# Reading an antibody interface with phage T7 gp13

The starting design is an antibody Fv directed at gp13, a probable scaffold protein of Escherichia phage T7.

Target sequence: MMTIRPTKSTDFEVFTPAHHDILEAKAAGIEPSFPDASECVTLSLYGFPLAIGGNCGDQCWFVTSDQVWRLSGKAKRKFRKLIMEYRDKMLEKYDTLWNYVWVGNTSHIRFLKTIGAVFHEEYTRDGQFQLFTITKGG

Starting design: VH: EVQLVQSGAEVKKPGESLKISCKGSGYTSSIQIDGWVRQMPGKGLEWMGIINIDFSTARYSPSFQGQVTISADKSITTAYLQWSSLKASDTAMYYCARANSDYALAYWGQGTLVTVSS VL: DIVMTQTPLSSPVTLGQPASISCRSSQSLDDSDDYAALSWLQQRPGQPPRLLIYDAFNRASGVPDRFSGSGAGTDFTLKISRVEAEDVGVYYCMQDLQDPYTFGGGTKVEIK

Predicted structure:
């Protein structure tokens, strides 16, 4: 079934990020890399990773696999529900969750809007990354 | 439509190696995750393990860990089940089954009968 | 491991009469979205298994509406409202909640 679990180091060996997430790392001028598995959570299907994410305090992040687009409508709704449950858990700890997202990562931006992200066009980084926030009640 | 075609029946002697295959066709938007299921003569079904073909990463039932190898060839959408040294107790029907995003054993192959006798 | 126990072992049925098959799991099969990770398979004589029911109650594509699933938690039931000759075979419940995935022992449905 589809669940969120602590990340295993073997998840990194098999996980292929979506093309837009790879382009986002290149736009930031960095090599794509993951933190230690102990700092991450994995959204899995039948034990195989579909997304990897985590928090640095109130700064939240996640990376998806291209395979997410192949999910059925029911499975996509469950994927979103699991992300929203994780969001709600983090909002018990922090008033605001935030990050910057590459403006070219249009699928990620659309998804973030569906889970309550508000984009602040006046706060950009290098003209390429846009601030978003997620709060209780909006 | 998803179709799973397995390799033909095998007659082997104890100690021989064997690799059987399961080729998927009718590509859909589904995730390509295949399980292997054993059915010993006159017995029920036993889950042996599962593989994500795109990752070539397998997980095994504890009962089969170290007994078989599950592998894949992504370029031809094929999963494999392999023994390094067959035993008479490996005589069984072996099925592959493909998951989709909603349930684990959605589409089944026709089965491969493996007979191991001296 | 989640142990799956099916009853009865054999269910001889007169054509046109109902059949009822029970499956009990050693722990709850409910998952985080309140669906149960419980499937029902049919294996006709000499054929591979076929998915009938997933999520405890959803019929797979092409499955006649005389098949219905029910239950939650640890207790599940497959019903055939009017048994036909083509329904002869062995029926298995299966859980895919956690590794290892496990099957019930099977229930043989036959015409008496």
């Amino acid at each position: 079934m589809m669940t969120i679990r602590p990340t295993k180091s073997t998840d990194f060996e098999v996980f292929t990020p979506a093309h837009h997430d790879i382009l986002e790392a290149k736009a930031a001028g960095i090599e794509p890399s993951f933190p230690d598995a102990s700092e991450c959570v994995t959204l899995s299907l039948y034990g195989f990773p579909l997304a990897i994410g985590g928090n640095c305090g109130d700064q939240c992040w996640f990376v998806t696999s291209d395979q997410v687009w192949r999910l059925s409508g029911k499975a996509k709704r469950k994927f979103r529900k699991l992300i929203m449950e994780y969001r709600d858990k983090m909002l018990e700890k922090y008033d605001t969750l935030w990050n910057y997202v590459w403006v070219g990562n249009t699928s990620h931006i659309r998804f973030l809007k569906t889970i309550g992200a508000v984009f602040h066009e006046e706060y950009t980084r290098d003209g390429q990354f846009q601030l978003f926030t997620i709060t209780k009640g909006g | 439509e998803v179709q799973l075609v397995q390799s033909g029946a095998e007659v082997k002697k104890p100690g021989e190696s064997l690799k059987i295959s399961c080729k998927g066709s009718g590509y859909t938007s589904s995730i390509q995750i295949d399980g292997w299921v054993r059915q010993m003569p006159g017995k029920g079904l036993e889950w042996m393990g599962i593989i994500n073909i795109d990752f070539s990463t397998a997980r095994y039932s504890p009962s089969f860990q170290g007994q078989v190898t599950i592998s894949a060839d992504k370029s031809i959408t094929t999963a494999y089940l392999q023994w390094s040294s067959l035993k008479a107790s490996d005589t069984a029907m072996y099925y592959c089954a493909r998951a989709n995003s909603d349930y684990a054993l959605a589409y089944w192959g026709q089965g491969t009968l493996v007979t191991v006798s001296s | 491991d989640i142990v799956m126990t099916q009853t009865p072992l054999s269910s001889p049925v007169t054509l046109g009469q109902p059949a009822s098959i029970s499956c009990r799991s050693s722990q709850s099969l409910d998952d985080s979205d309140d669906y149960a990770a419980l499937s029902w398979l049919q294996q006709r004589p000499g054929q591979p298994p076929r998915l009938l029911i997933y999520d405890a109650f959803n019929r797979a594509s092409g499955v006649p509406d005389r098949f219905s699933g029910s239950g939650a938690g640890t207790d599940f039931t497959l019903k055939i409202s009017r048994v036909e000759a083509e329904d002869v075979g062995v029926y298995y419940c299966m859980q895919d909640l956690q590794d290892p995935y496990t099957f019930g022992g099977g229930t043989k449905v036959e015409i008496k």

Nothing here is measured in a laboratory: every structure and outcome is a computed prediction. H: and L: mark the antibody's heavy and light chains, each numbered sequentially, and unprefixed residues belong to the target.

The heavy chain grips the target around Tyr46 and Phe48. Its CDR-H3 loop makes backbone hydrogen bonds to Tyr46, while H:Ile33, H:Ile50 and H:Phe55 surround Phe48. The light chain meets Met1 and presents aspartates to Lys74 and Lys78. Each trial modifies the reference, the best design so far, which is initially this one.

## Around Tyr46 and Phe48

Problem 1. What follows from changing H:asparagine 100 to methionine, H:aspartate 102 to histidine and L:aspartate 96 to isoleucine?

Solution. Predicted binding stays about level, so the reference stands. In CDR-H3, H:Met100 loses the backbone bond to Tyr46, while H:His102 trades a bond to Ser72 for contacts with the target's N-terminus and the Lys74 helix. L:Ile96 rests against Met1 without the former hydrogen bond. Gains and losses may cancel.

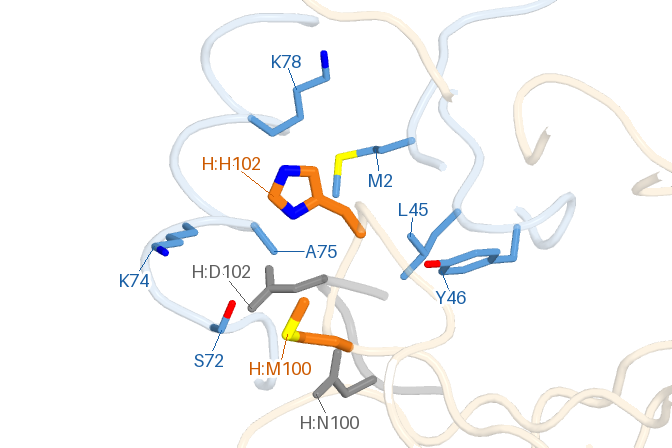
H:aspartate 102 to histidine and H:asparagine 100 to methionine, with old side chains gray, new ones orange and target residues, including Tyr46 and Lys74, blue. The close-ups each come from a single predicted structure, whose polar contacts are dashed; the text counts only contacts that most of the models share.

Problem 2. How does the design fare with H:isoleucine 50 to valine, H:arginine 59 to histidine and L:tyrosine 101 to valine?

Solution. This set is predicted to diminish binding and is dropped. H:Val50 still touches Phe48, and L:Val101 remains peripheral, but H:His59 bonds to the backbone of Gly47 instead of Tyr46. CDR-H3 also loses some Tyr46 contact, which may contribute.

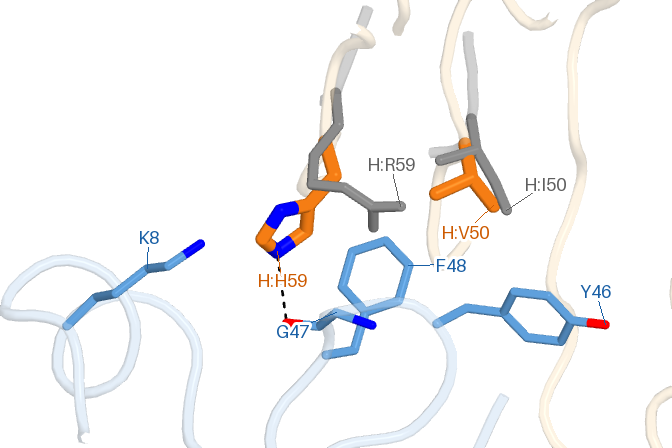
H:arginine 59 to histidine and H:isoleucine 50 to valine, beside Tyr46, Gly47 and Phe48.

Problem 3. What about H:isoleucine 33 to leucine, H:phenylalanine 55 to methionine and L:aspartate 96 to valine?

Solution. Binding is expected to change little, and the reference stays. H:Leu33 extends from Phe48 to Leu45 and Tyr46, H:Met55 lets go of Pro49, and L:Val96 adds packing against Met1. Hydrogen bonds lost elsewhere, to Tyr46 and Gln67, may offset the new hydrophobic contact.

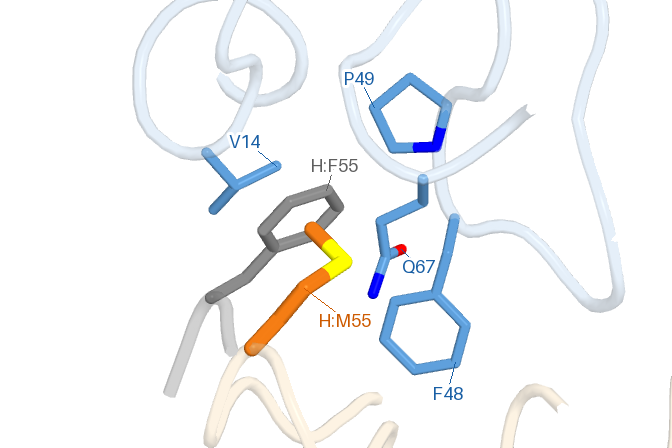
H:phenylalanine 55 to methionine, near Val14, Phe48 and Pro49.

Problem 4. What do H:isoleucine 51 to methionine, H:arginine 59 to methionine and L:aspartate 31 to tryptophan do?

Solution. They leave modelled binding much the same and are not kept. H:Met51 only grazes Phe48, as before, and H:Met59 exchanges the Tyr46 hydrogen bond for packing against Gly47 and Phe48. L:Trp31 covers Met1, Lys78 and Leu82, perhaps compensating for the lost Lys78 salt bridge.

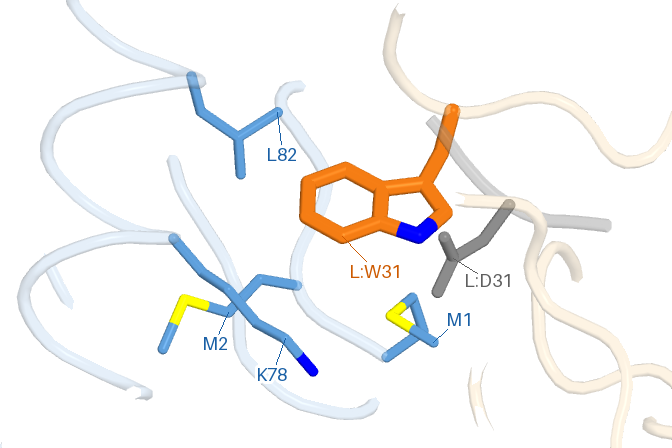
L:aspartate 31 to tryptophan, with Met1, Lys78 and Leu82.

## CDR-H3 and the lysine-rich helix

Problem 5. What comes of H:asparagine 100 to methionine, H:tyrosine 103 to glycine and L:aspartate 55 to tyrosine?

Solution. The combination is predicted to diminish binding greatly and is discarded. The original heavy residues bond to Tyr46 through their backbones, and L:Asp55 pairs with Lys74. The variant cannot be placed reliably, so its contacts are unknown. Glycine may loosen the loop and tyrosine removes a complementary charge, but neither is tested alone.

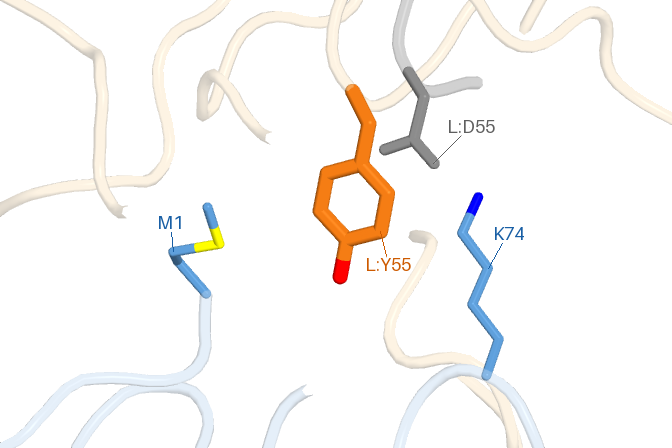
L:aspartate 55 to tyrosine, shown with Met1 and Lys74.

Problem 6. How do H:tyrosine 103 to alanine, L:aspartate 33 to threonine and L:alanine 37 to histidine perform?

Solution. Together they are predicted to boost binding, and all enter the reference. H:Ala103 keeps the backbone bond to Tyr46, which needs no aromatic ring, and L:His37 preserves contact with Met1. L:Thr33 gives up the Lys78 salt bridge, while H:Asp102 switches from Ser72 to pair with Lys74. These exchanges do not clearly explain the gain.

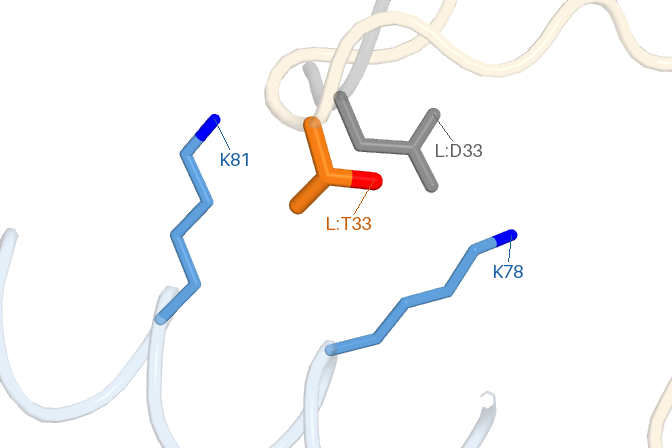
L:aspartate 33 to threonine, near Lys78 and Lys81.

Problem 7. What is the effect of H:serine 30 to tryptophan, H:asparagine 100 to tryptophan and L:threonine 33 to glutamine?

Solution. These replacements are predicted to diminish binding, so the reference holds. Where serine only skims Arg70, H:Trp30 lies against Leu71, Ser72 and Ala75. H:Trp100 retains the Tyr46 bond, and L:Gln33 stays marginal. The bulky rings may be hard to accommodate, though the contacts show no clear cause.

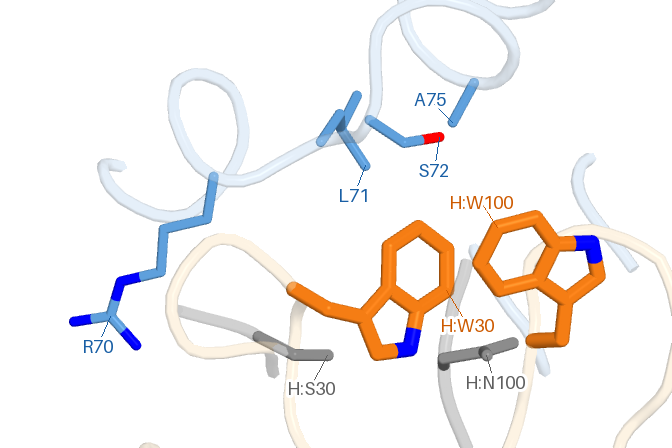
H:serine 30 to tryptophan and H:asparagine 100 to tryptophan, with Arg70, Leu71 and Ser72.

## CDR-H2 and the hydrophobic patch

Problem 8. Where do H:arginine 59 to phenylalanine, L:serine 32 to arginine and L:tyrosine 101 to leucine lead?

Solution. Predicted binding diminishes, and none is kept. L:Arg32 gains a salt bridge to Glu85 and L:Leu101 reaches Met1. H:Phe59 lies against Gly47 and Phe48 but cannot donate arginine's hydrogen bond to the Tyr46 backbone. Since methionine loses that bond in a neutral trial, this is at most a partial explanation.

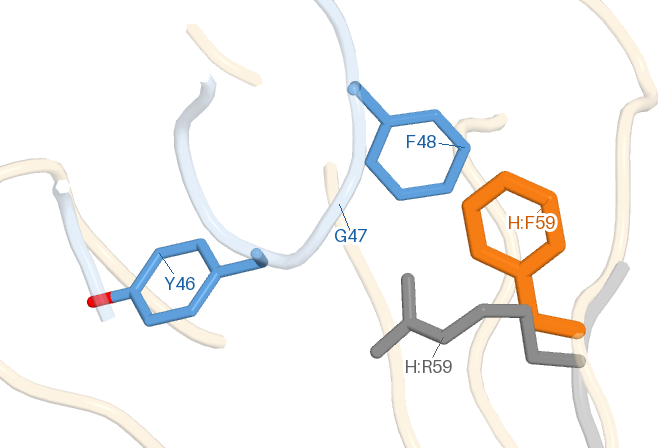
H:arginine 59 to phenylalanine, beside Tyr46, Gly47 and Phe48.

Problem 9. What happens with H:asparagine 52 to aspartate, H:threonine 57 to serine and L:histidine 37 to leucine?

Solution. The trio is predicted to diminish binding and is set aside. H:Asp52 adds a hydrogen bond to Gln67, H:Ser57 adds Val14 contact, and L:Leu37 stays on Met1. H:Phe55, however, leaves Phe48 and Pro49. Placing aspartate's charge against the nonpolar Phe48 may also be costly.

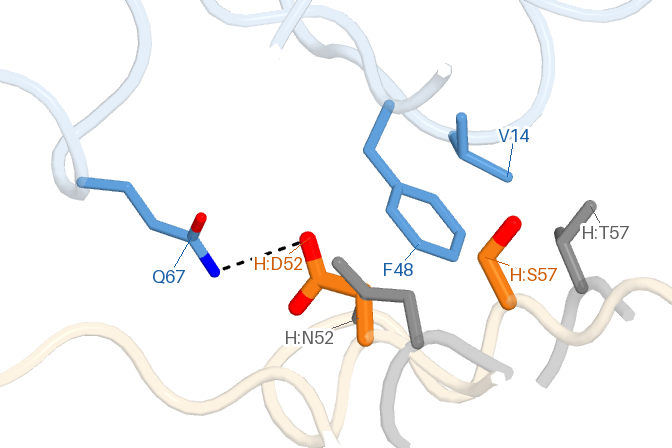
H:asparagine 52 to aspartate and H:threonine 57 to serine, near Val14, Phe48 and Gln67.

Problem 10. What results from H:serine 30 to glutamate, H:isoleucine 50 to phenylalanine and L:histidine 37 to isoleucine?

Solution. Computed binding diminishes, leaving the reference in place. H:Glu30 forms no salt bridge with nearby Arg70, H:Phe50 touches Tyr46 as well as Phe48, and L:Ile37 keeps Met1. Electrostatics may matter, as H:Asp102 loses Lys74 and H:Arg59 approaches the similarly charged Lys8.

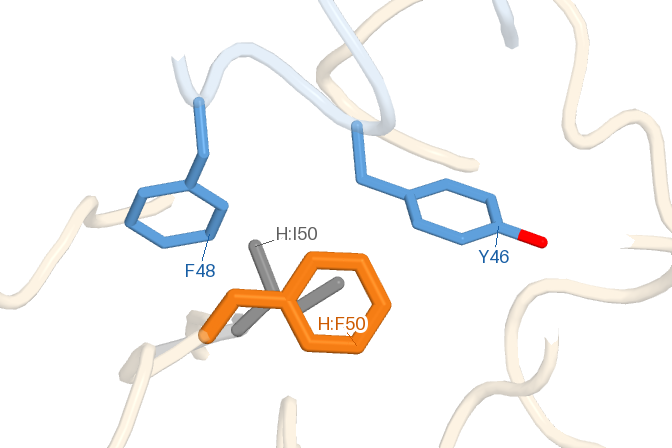
H:isoleucine 50 to phenylalanine, with Tyr46 and Phe48.

Problem 11. How about H:phenylalanine 55 to tryptophan, L:aspartate 31 to glutamine and L:threonine 33 to glycine?

Solution. The prediction is essentially unchanged binding, so the reference remains. H:Trp55 keeps Val14 and Pro49 but swaps Phe48 for Ser65 and Gln67. Its broader surface may balance losses in CDR-L1, where L:Gln31 forfeits the Lys78 salt bridge and L:Gly33 has no lasting contact.

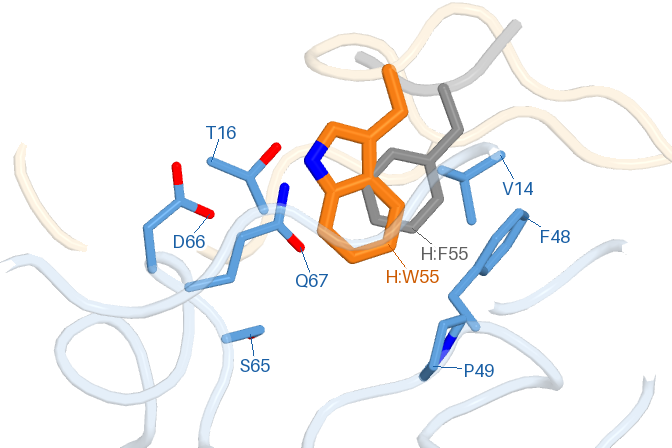
H:phenylalanine 55 to tryptophan, among Val14, Phe48, Pro49 and Gln67.

## The Arg70 flank and the light-chain loops

Problem 12. What do H:serine 29 to arginine, H:asparagine 100 to threonine and L:asparagine 58 to aspartate bring?

Solution. They are predicted to boost binding, and this variant becomes the reference. H:Arg29 in CDR-H1 reaches Trp69, where serine only brushes Arg70, and H:Thr100 preserves the Tyr46 bond. L:Asp58 turns an idle CDR-L2 position into a salt bridge with Lys74. Either new contact could contribute.

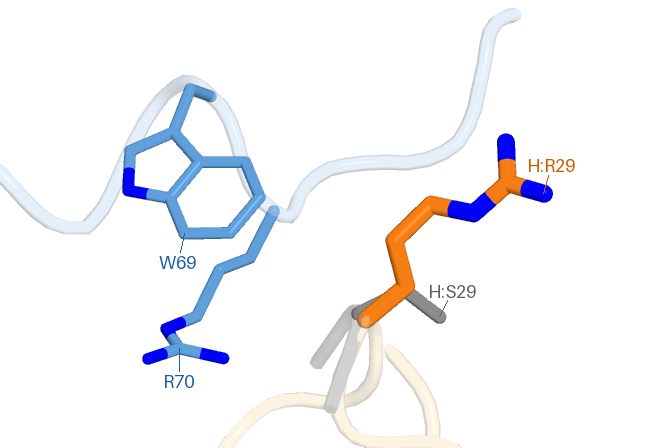
H:serine 29 to arginine, beside Trp69 and Arg70.

Problem 13. How does the design respond to H:serine 30 to glycine, H:phenylalanine 55 to leucine and L:tyrosine 35 to aspartate?

Solution. A slight boost in binding is predicted, and all are carried forward. H:Gly30 maintains the reference's backbone bond to Arg70, while H:Leu55 retains only Val14 from the ring's contacts. L:Asp35 replaces packing against Lys74 and Lys78 with a Lys78 salt bridge, plausibly suiting this positive helix, although other salt bridges shift too.

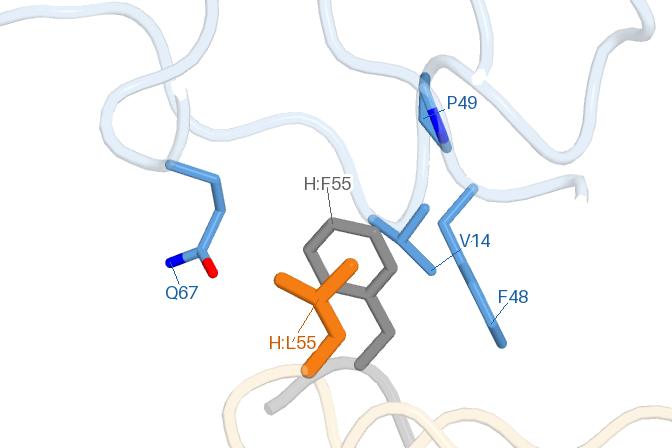
H:phenylalanine 55 to leucine, near Val14, Phe48 and Pro49.

Problem 14. What follows from L:histidine 37 to tryptophan, L:aspartate 96 to serine and L:leucine 97 to tryptophan?

Solution. Predicted binding holds about steady, and the reference is retained. All these positions still contact Met1, and L:Trp37 also reaches Met2 and Lys78. Extra bulk around the target's N-terminus seems to offer little in this combination.

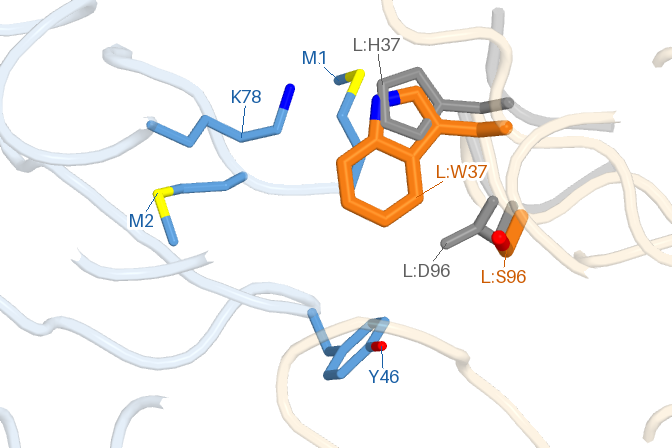
L:histidine 37 to tryptophan and L:aspartate 96 to serine, with Met1, Met2 and Lys78.

Problem 15. What comes of H:arginine 29 to tryptophan, H:alanine 99 to lysine and L:aspartate 55 to glutamate?

Solution. This set is predicted to diminish binding and is not adopted. H:Trp29 settles against Trp69, which arginine now only grazes, and L:Glu55 keeps the Lys74 bridge. H:Lys99 still meets Tyr46, but H:Ile50 and H:Ala104 stop packing there, suggesting that the long, charged side chain disturbs the core.

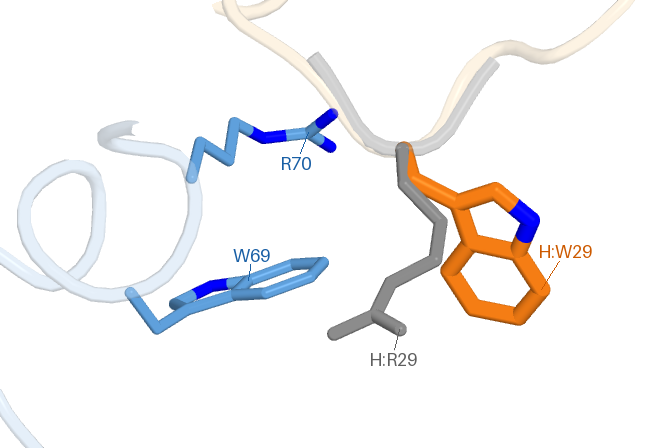
H:arginine 29 to tryptophan, beside Trp69 and Arg70.

Problem 16. What happens with H:threonine 57 to serine and L:histidine 37 to valine?

Solution. The pair is predicted to boost binding slightly and is kept. H:Ser57 still touches Val14 and Phe48, and L:Val37 still touches Met1, so the contacts do not explain the difference. The same serine appears in trial 9, a reminder that a group's outcome need not describe each member.

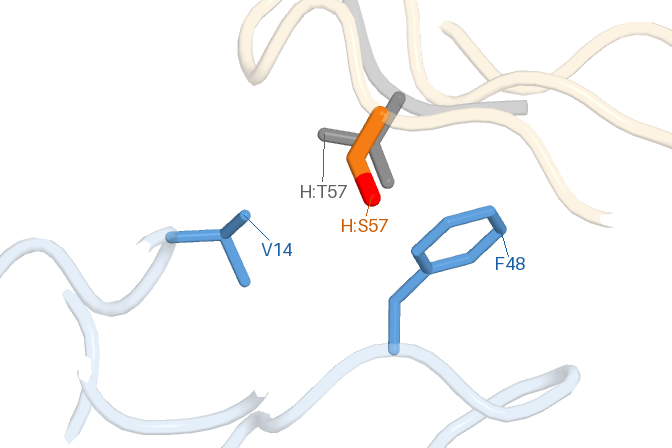
H:threonine 57 to serine, with Val14 and Phe48.

## The whole interface

Trial 16 gives the best design overall, and its accumulated replacements are predicted to boost binding greatly over the start. It carries H:Arg29, H:Gly30, H:Leu55, H:Ser57, H:Thr100, H:Ala103, L:Thr33, L:Asp35, L:Val37 and L:Asp58.

Final design: VH: EVQLVQSGAEVKKPGESLKISCKGSGYTRGIQIDGWVRQMPGKGLEWMGIINIDLSSARYSPSFQGQVTISADKSITTAYLQWSSLKASDTAMYYCARATSDAALAYWGQGTLVTVSS VL: DIVMTQTPLSSPVTLGQPASISCRSSQSLDDSTDDAVLSWLQQRPGQPPRLLIYDAFDRASGVPDRFSGSGAGTDFTLKISRVEAEDVGVYYCMQDLQDPYTFGGGTKVEIK

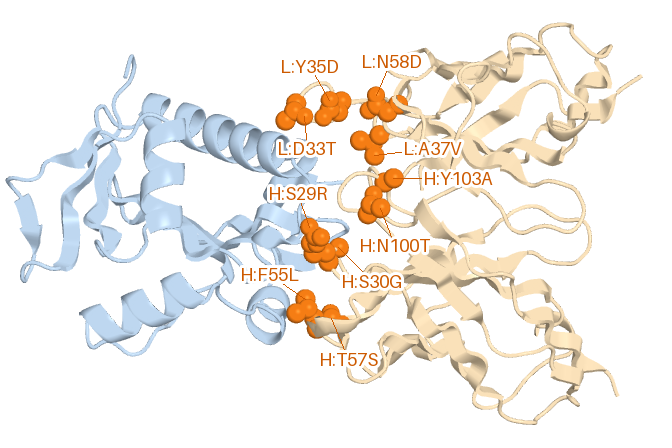
The final complex, with the target pale blue, the binder pale orange and side chains that differ from the start as orange spheres.

The predictions favor a snug hold on Tyr46 and Phe48. H:Ile31, H:Ile33, H:Ile50 and H:Leu55 supply medium-sized hydrophobic side chains, and H:Arg59 bonds to the Tyr46 backbone. Compact residues suffice where the binder's backbone does the work, as with H:Thr100, H:Ala103 and H:Ala104 at Tyr46, and H:Gly30 at Arg70.

On the light chain, they favor acids facing the lysines: L:Asp31 and L:Asp35 for Lys78, and L:Asp55 and L:Asp58 for Lys74. Modest hydrophobic residues, L:Val37 and L:Leu97, cover Met1.

Because replacements come in groups, the warnings are tentative. The predictions disfavor sets that put charge beside the aromatic core (H:Asp52, H:Lys99) or pair H:Trp30 with H:Trp100. Most strongly, they disfavor the set that combines glycine in CDR-H3 with the loss of L:Asp55.